Side-chain edits in a nanobody modelled against a poly-gamma-glutamate biosynthesis protein

The target, a poly-gamma-glutamate biosynthesis protein from Eubacteriales, or possibly one domain of it: MNEELRKIILEDKEYYYGKGLKRVYRIITHNPLYQRGRYIIVARKAGYYSLNSDSIIHKLLCFHYTRKKNILGEKLGIELGPSVFGRRIKIYHNNIVVNGGAIIGDDCELYGDNCIGNKGSSSASLEAPILGNGVSLGVGAKVIGKIKIADNVKVSSCSLVNKNIDEKGSLYGGVPAKLIKNCNR

The starting nanobody: QVQLQESGGGLVQAGGSLRLSCAASGRTSSLKTVGWFRQAPGKEREFVAAVLIEYDEIYYADSVKGRFTISRDNAKNTVFLQMNSLKPEDTAVYYCAGTNGNGWGYPSYYYKYWGKGTQVTVSS

Predicted complex (target, then binder):
Amino acid sequence: MNEELRKIILEDKEYYYGKGLKRVYRIITHNPLYQRGRYIIVARKAGYYSLNSDSIIHKLLCFHYTRKKNILGEKLGIELGPSVFGRRIKIYHNNIVVNGGAIIGDDCELYGDNCIGNKGSSSASLEAPILGNGVSLGVGAKVIGKIKIADNVKVSSCSLVNKNIDEKGSLYGGVPAKLIKNCNR
Amino acid sequence: QVQLQESGGGLVQAGGSLRLSCAASGRTSSLKTVGWFRQAPGKEREFVAAVLIEYDEIYYADSVKGRFTISRDNAKNTVFLQMNSLKPEDTAVYYCAGTNGNGWGYPSYYYKYWGKGTQVTVSS
Repeated sequence: MNEELRKIILEDKEYYYGKGLKRVYRIITHNPLYQRGRYIIVARKAGYYSLNSDSIIHKLLCFHYTRKKNILGEKLGIELGPSVFGRRIKIYHNNIVVNGGAIIGDDCELYGDNCIGNKGSSSASLEAPILGNGVSLGVGAKVIGKIKIADNVKVSSCSLVNKNIDEKGSLYGGVPAKLIKNCNR
Repeated sequence: QVQLQESGGGLVQAGGSLRLSCAASGRTSSLKTVGWFRQAPGKEREFVAAVLIEYDEIYYADSVKGRFTISRDNAKNTVFLQMNSLKPEDTAVYYCAGTNGNGWGYPSYYYKYWGKGTQVTVSS
């Protein structure tokens, strides 16, 4: 397995799995954080083997991890494209749907019940959002359309973002989402 | 299926500029992301910049932001990296890389196609 992918997966394991006896406890109790970690790691492997499927073994691994991703995803209510998200993604609760054309940067936080997708009024599969690094989506926040969200933006719970957010570190909220607070206080 | 060829490397004084080119050939219509990576002696390969062709969305590593500019000539299937205000620490072999996916693409394993690299040396 690729060394860079291994390092990225180690970051996921550190957060989701824990260490030593804590990890064992999470496995035995079917801990939800552990299960979301399994999903993320399987999604990364599915993406890797999808892009590196030149051998019969790699094609079989691609099929295996894609199938496993789908099974885990159905149980958790999580649907992420295998290559749409960056390092150290934190999914705090279930029920996440992200369009395959969307892009999520590093260090993003999804608090649950989130949708990151296109408008859905047409079959335009490439009209999905791009989230910068460190973006935080509160519980129930939705991000819809061909829009870009700048780094470190926070979206409050139950908000709808349907327009670009250009100012890094700002807080947005509401339906539709509007600026609540700038990063420079 | 896609072949990438870098050019434009060389020796330059600190504070100077270079323009790297990455020419793509083969099944270039499937190419959705093109990126630049670099590897200095004794260091791991690191991300420099990328463009998501369909979105025309550009990403830079923090170490080069404001100094490097990525651009495209779609008619020639060529991606450029304009490197200004060069520092000795920018000395590295620069690689062009490409992939058929739109993903968040700075991990090197995300890229399927790689050029052979071009040497950039920045002297004091």

The site combined a helical patch of the target, around Glu4, Leu5, Ile8 and Tyr48, with loops carrying Ser83 to Arg87, Gly101 to Asp106, Leu126 to Ile130, and Lys148. The binder's CDR3 lay across the helices and neighbouring loops, its CDR2 faced Leu126, Ile130 and Lys148, and its framework Glu44 paired with target Lys7. Residues were numbered sequentially along each chain, not by an antibody scheme. All structures and binding changes described here were computed, and none was observed experimentally.

The mutant carrying Y55R and G101D had a favorable predicted effect on binding, and both edits were kept. Binder Tyr55 had only packed against target Ile130, whereas arginine preserved that contact and added hydrogen bonds to the backbone of target Gly101 and Ala128. The binder's new Asp101 reached target Leu51 and hydrogen-bonded to Ser83, where glycine had made no steady contact. Either set of polar contacts could have supplied the gain.

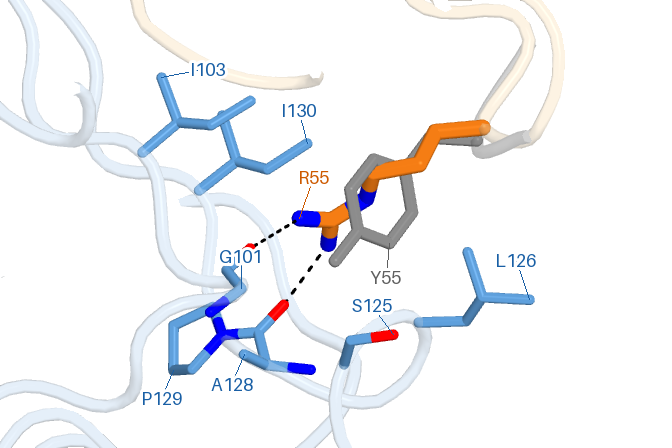
Y55R near target Gly101, Ala128 and Ile130, with the old side chain in gray, the new one in orange and target residues in blue. Throughout, dashed lines are the polar contacts of just the one model drawn; the text follows the consensus of the predictions, so the two can differ.

G103V with P107F was predicted to be detrimental relative to the best design so far, and was dropped. Valine, like glycine, only grazed target Ser83. Phenylalanine kept the proline's contact with target Ile8 but exchanged Glu4 for Arg87. Binder Asp101 and Trp104 both lost their hydrogen bonds to target Ser83, suggesting that the added bulk had shifted CDR3.

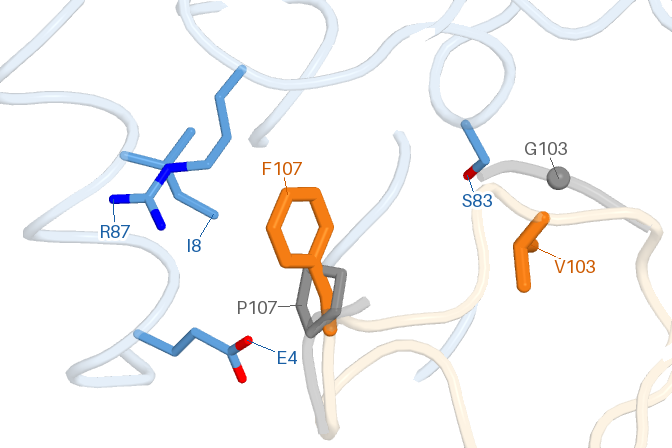
P107F and G103V with target Glu4, Ile8, Ser83 and Arg87.

As a result of Y59W, G103Y and Y110P, much predicted affinity was lost, and the mutant was discarded. Binder Tyr110 had rested on target Leu51 and Ser83, while Tyr59 and Gly103 had been peripheral. No reliable bound structure emerged, so the contacts could not explain the loss.

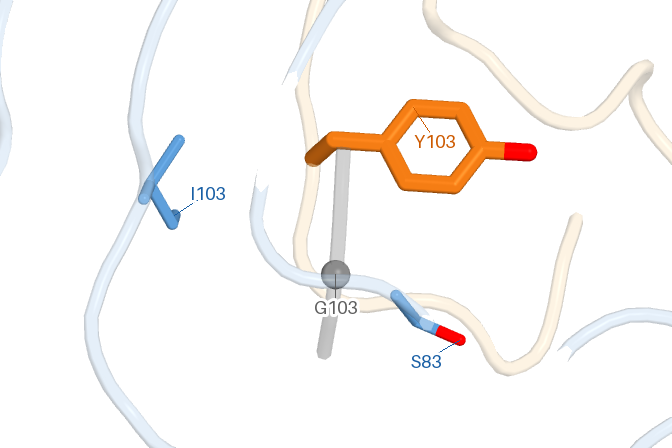
G103Y with target Ser83 and Ile103.

The binder bearing L52P, E57F and Y106D was expected to bind about as well as the best design so far, which stayed in place. Proline gave up a marginal contact with target Ile103. Binder Phe57 packed on target Ile103 and Ile130 but lacked the glutamate's salt bridge to Lys148. The aspartate at binder position 106 formed a salt bridge with target Arg87, yet sat near the like-charged target Asp106, on which tyrosine had packed. Gains and costs may have cancelled.

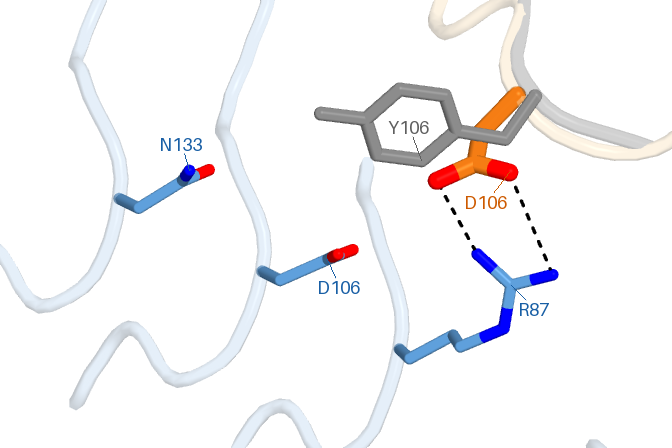
Y106D with target Arg87, Asp106 and Asn133.

The predicted effect of P107A, S108M and Y109I was unfavorable, and none was retained. Alanine hardly reached target Glu4 and Ile8, against which proline had packed. Methionine kept the backbone hydrogen bond to Glu4 but could not replace the one made by the serine hydroxyl. Isoleucine still met the target's helical patch, gaining Ile8 and losing Asn2. The missing hydroxyl was one plausible cause among several.

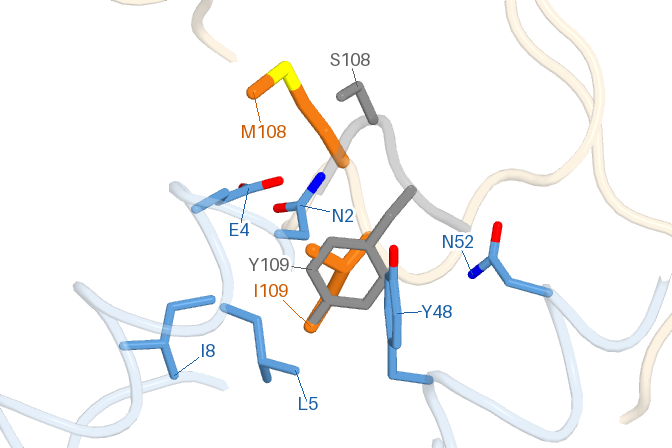
Y109I and S108M with target Asn2, Glu4, Leu5, Ile8 and Tyr48.

W104Y with P107F was likely to be neutral for binding, according to the prediction, and was not adopted. Binder Tyr104 kept the tryptophan's hydrogen bonds to target Asp106 and the Ser83 backbone, along with its packing on Phe85 and Gly86. It no longer reached target Ile8 or Arg87, but binder Phe107 touched both, perhaps using room left by the smaller ring.

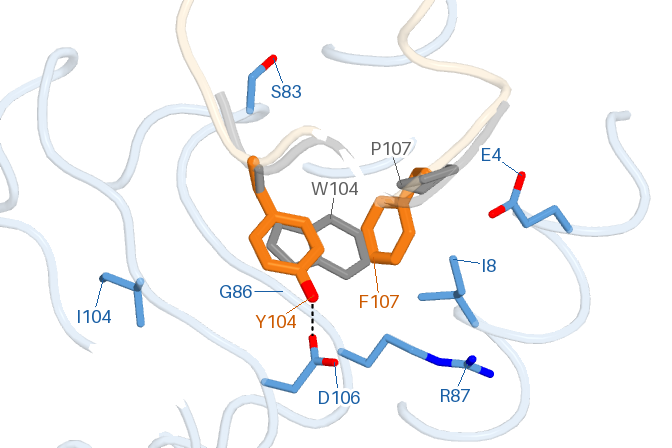
W104Y and P107F with target Ile8, Ser83, Gly86, Arg87 and Asp106.

As a result of G105P and Y109F, predicted affinity was gained, and this mutant became the best design so far. Binder Phe109 kept the tyrosine's packing on target Asn2, Glu4, Leu5 and Tyr48, and added Ile8 and a backbone hydrogen bond to Asn52. A ring without a hydroxyl may have suited this largely nonpolar patch. Position 105 made no steady contact before or after, although proline could have stiffened the loop. The gain came despite the loss of hydrogen bonds from binder Arg55 to target Gly101 and from binder Asp101 to target Ser83.

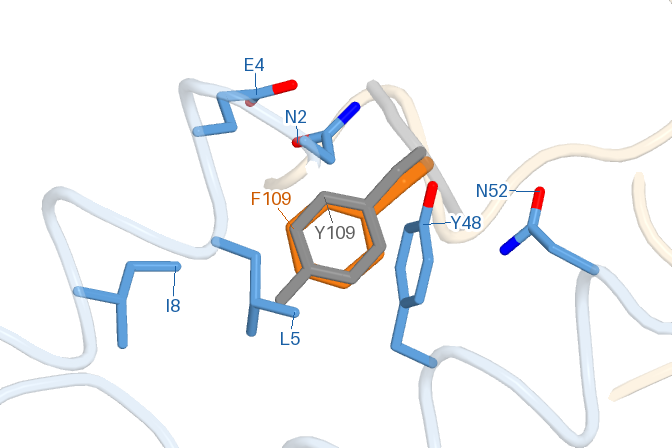
Y109F with target Asn2, Glu4, Leu5, Ile8, Tyr48 and Asn52.

The binder bearing G103V and W104Y was predicted to hold the target about as well as the best design so far, and was set aside. Valine packed on target Ser83, which glycine had only brushed. Tyrosine again preserved the tryptophan's hydrogen bonds, trading target Ile8 and Arg87 for Val84. The two aromatic side chains appeared roughly interchangeable in this setting.

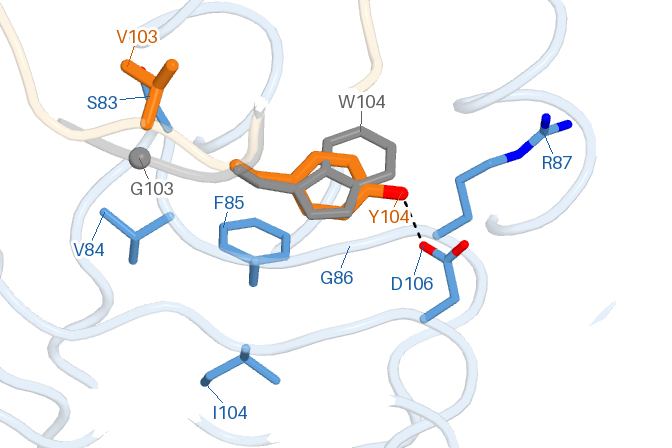
W104Y and G103V with target Ser83 to Arg87 and Asp106.

For S108Y with F109I, the computed effect on binding was strongly unfavorable, and the pair was rejected. Binder Tyr108 lay against target Asn2 and Glu4 but lost the serine's side-chain hydrogen bond to Glu4. Ile109 lost target Ile8 and moved its backbone hydrogen bond from Asn52 to Glu4, while binder Trp104 also left Ile8. Together the edits seemed to loosen the hold on the target's first helix.

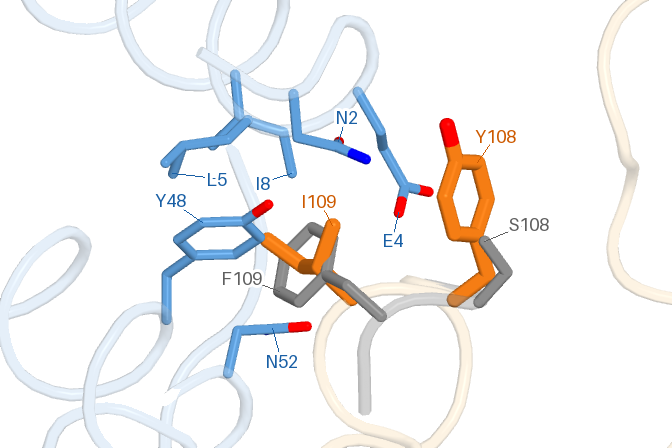
F109I and S108Y with target Asn2, Glu4, Leu5, Ile8, Tyr48 and Asn52.

W104H with S108Y was predicted to be highly detrimental relative to the best design so far, and was also rejected. Histidine retained the backbone bond to target Ser83 and the packing on Phe85 and Gly86, but lost Ile8, Arg87 and the hydrogen bond to Asp106. Its shorter reach may have prevented a bond that tryptophan and tyrosine both made. Binder Tyr108 again lacked the side-chain bond to target Glu4, so the loss could not be assigned to histidine alone.

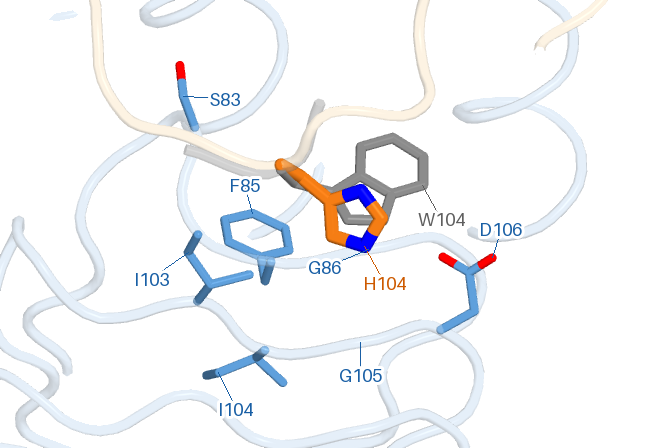
W104H with target Ser83, Phe85, Gly86 and Asp106.

As a result of L52P and S108V, modelled affinity was lost, and neither edit was kept. Proline removed only a faint contact with target Ile103 and had already appeared in a neutral mutant. That pointed toward valine, which packed on target Glu4 and kept the backbone bond, but had no hydroxyl to offer the carboxylate.

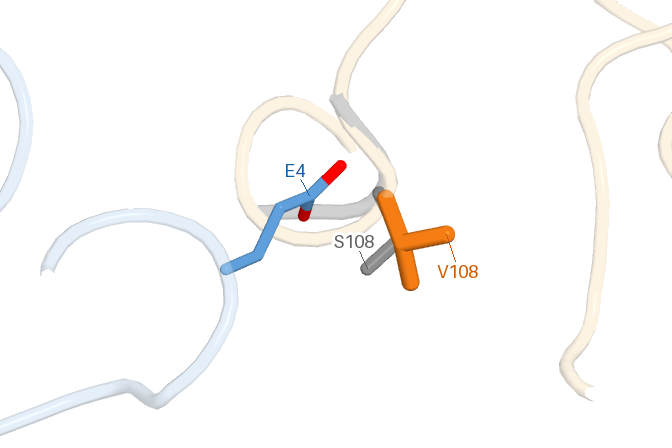
S108V with target Glu4.

The binder bearing R55A and S108A was expected to bind less well than the best design so far, and was discarded. Binder Ala55 scarcely reached target Ile130, forfeiting the arginine's packing on Leu126 and its hydrogen bond to the Ala128 backbone. Ala108 kept only the backbone bond to target Glu4. Since even this small replacement lacked the side-chain bond, the shared defect at position 108 was probably the missing serine hydroxyl more than excess bulk.

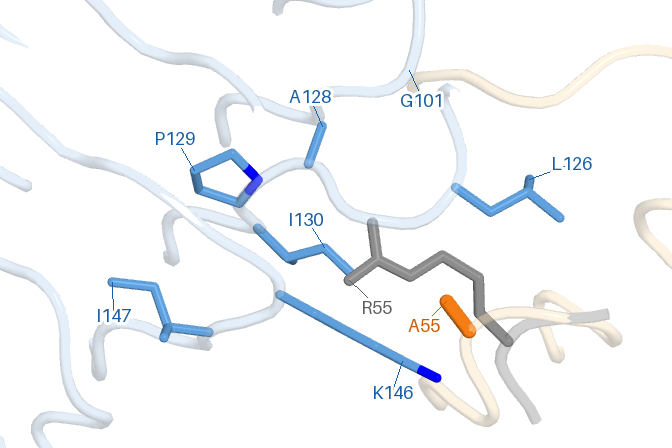
R55A with target Leu126, Ala128 and Ile130.

Y59L with F109K had a strongly unfavorable predicted effect and was not carried forward. Binder Tyr59 had lain at the edge of target Ile103 and Ile130, whereas Phe109 had covered the helical patch. Placing a charge against target Leu5, Ile8 and Tyr48 would plausibly be costly, but the mutant gave no dependable bound structure in which to check this.

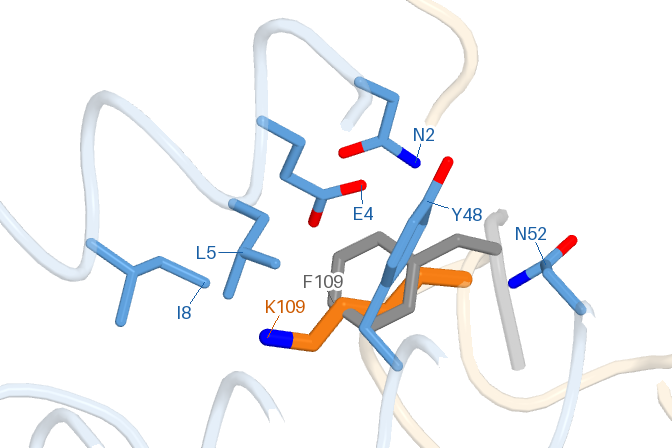
F109K with target Glu4, Leu5, Ile8 and Tyr48.

G103W with F109L was likely, by the prediction, to be detrimental to binding, and the best design so far stood. Binder Trp103 gained packing on target Leu51 and Ser83, but its neighbour Trp104 lost Ile8, Phe85 and the backbone bond to Ser83. Leu109 packed only on target Glu4 and Leu5, leaving Asn2, Ile8 and Tyr48. As with isoleucine, a branched chain seemed a poor substitute for a flat ring.

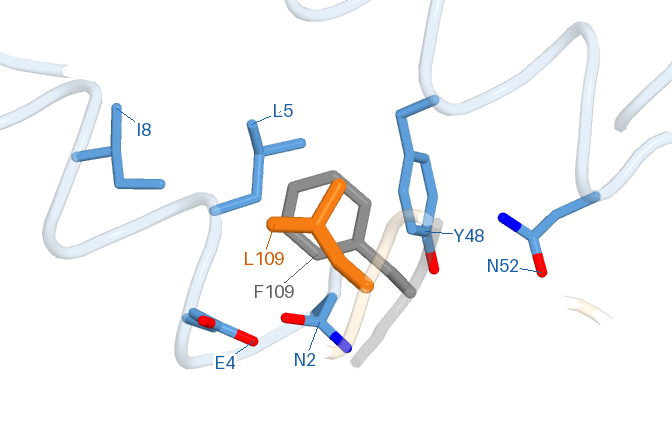
F109L with target Asn2, Glu4, Leu5, Ile8 and Tyr48.

As a result of E57T, T99V and W104Y, predicted affinity was gained, and all three were carried forward. Binder Thr57 replaced the salt bridge to target Lys148 with a hydrogen bond and left Ile130, while the backbone of binder Arg55 also bonded to Lys148. Val99 made no steady contact, where threonine had grazed target Leu51. Tyr104 lay along target Val84, Phe85, Gly86 and Gly105 and kept the hydrogen bond to Asp106, though not the one to Ser83. Because W104Y had appeared in neutral mutants, the gain may have depended on the other edits or on the combination.

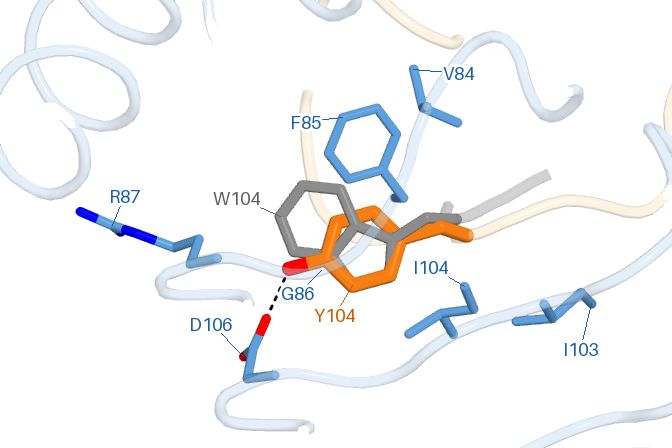
W104Y with target Val84, Phe85, Gly86 and Asp106.

The binder bearing G103V and P107Y was predicted to bind far less well than the best design so far, and was dropped. Valine made only glancing contacts. Binder Tyr107 packed on target Ile8 and Gly86 and hydrogen-bonded to the Arg87 backbone, where proline had merely brushed Glu4. However, binder Tyr104 lost its packing on target Asp106, and Arg55 lost its bond to Lys148. These shifts suggested a reseated binder but did not clearly account for so large a loss.

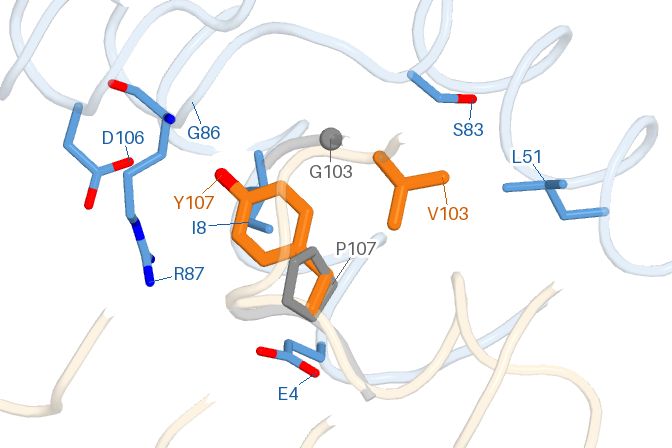
P107Y and G103V with target Glu4, Ile8, Ser83, Gly86 and Arg87.

The best design overall carried Y55R, E57T, T99V, G101D, W104Y, G105P and Y109F. It had a confidently modelled interface and was predicted to bind far better than the start.

Its sequence: QVQLQESGGGLVQAGGSLRLSCAASGRTSSLKTVGWFRQAPGKEREFVAAVLIERDTIYYADSVKGRFTISRDNAKNTVFLQMNSLKPEDTAVYYCAGVNDNGYPYPSFYYKYWGKGTQVTVSS

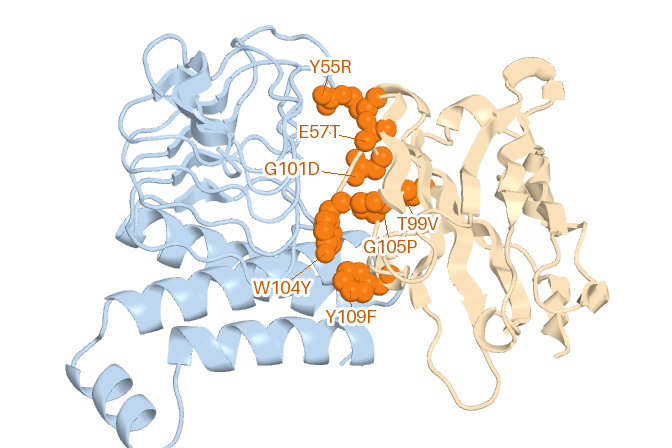
The final complex, with the target in pale blue, the binder in pale orange and the side chains that differ from the start as orange spheres.

Although most edits were tested only in combination, the predictions favored an interface carried by binder positions 55, 104, 108 and 109. They favored phenylalanine at 109 against target Leu5, Ile8 and Tyr48, and serine at 108, bonding to target Glu4 through both backbone and hydroxyl. Position 104 suited tyrosine or tryptophan, able to cover target Phe85 and Gly86 while hydrogen-bonding to Asp106. In CDR2 they favored arginine at 55, packing on target Leu126 and Ile130 and reaching the Ala128 backbone, with threonine at 57 as an adequate partner for Lys148. They weighed against aliphatic or charged residues at 109, every tested replacement of Ser108, and the mutants with histidine at 104 or alanine at 55. Replacing binder Gly103 or Pro107 never accompanied a predicted gain, even when it added contacts.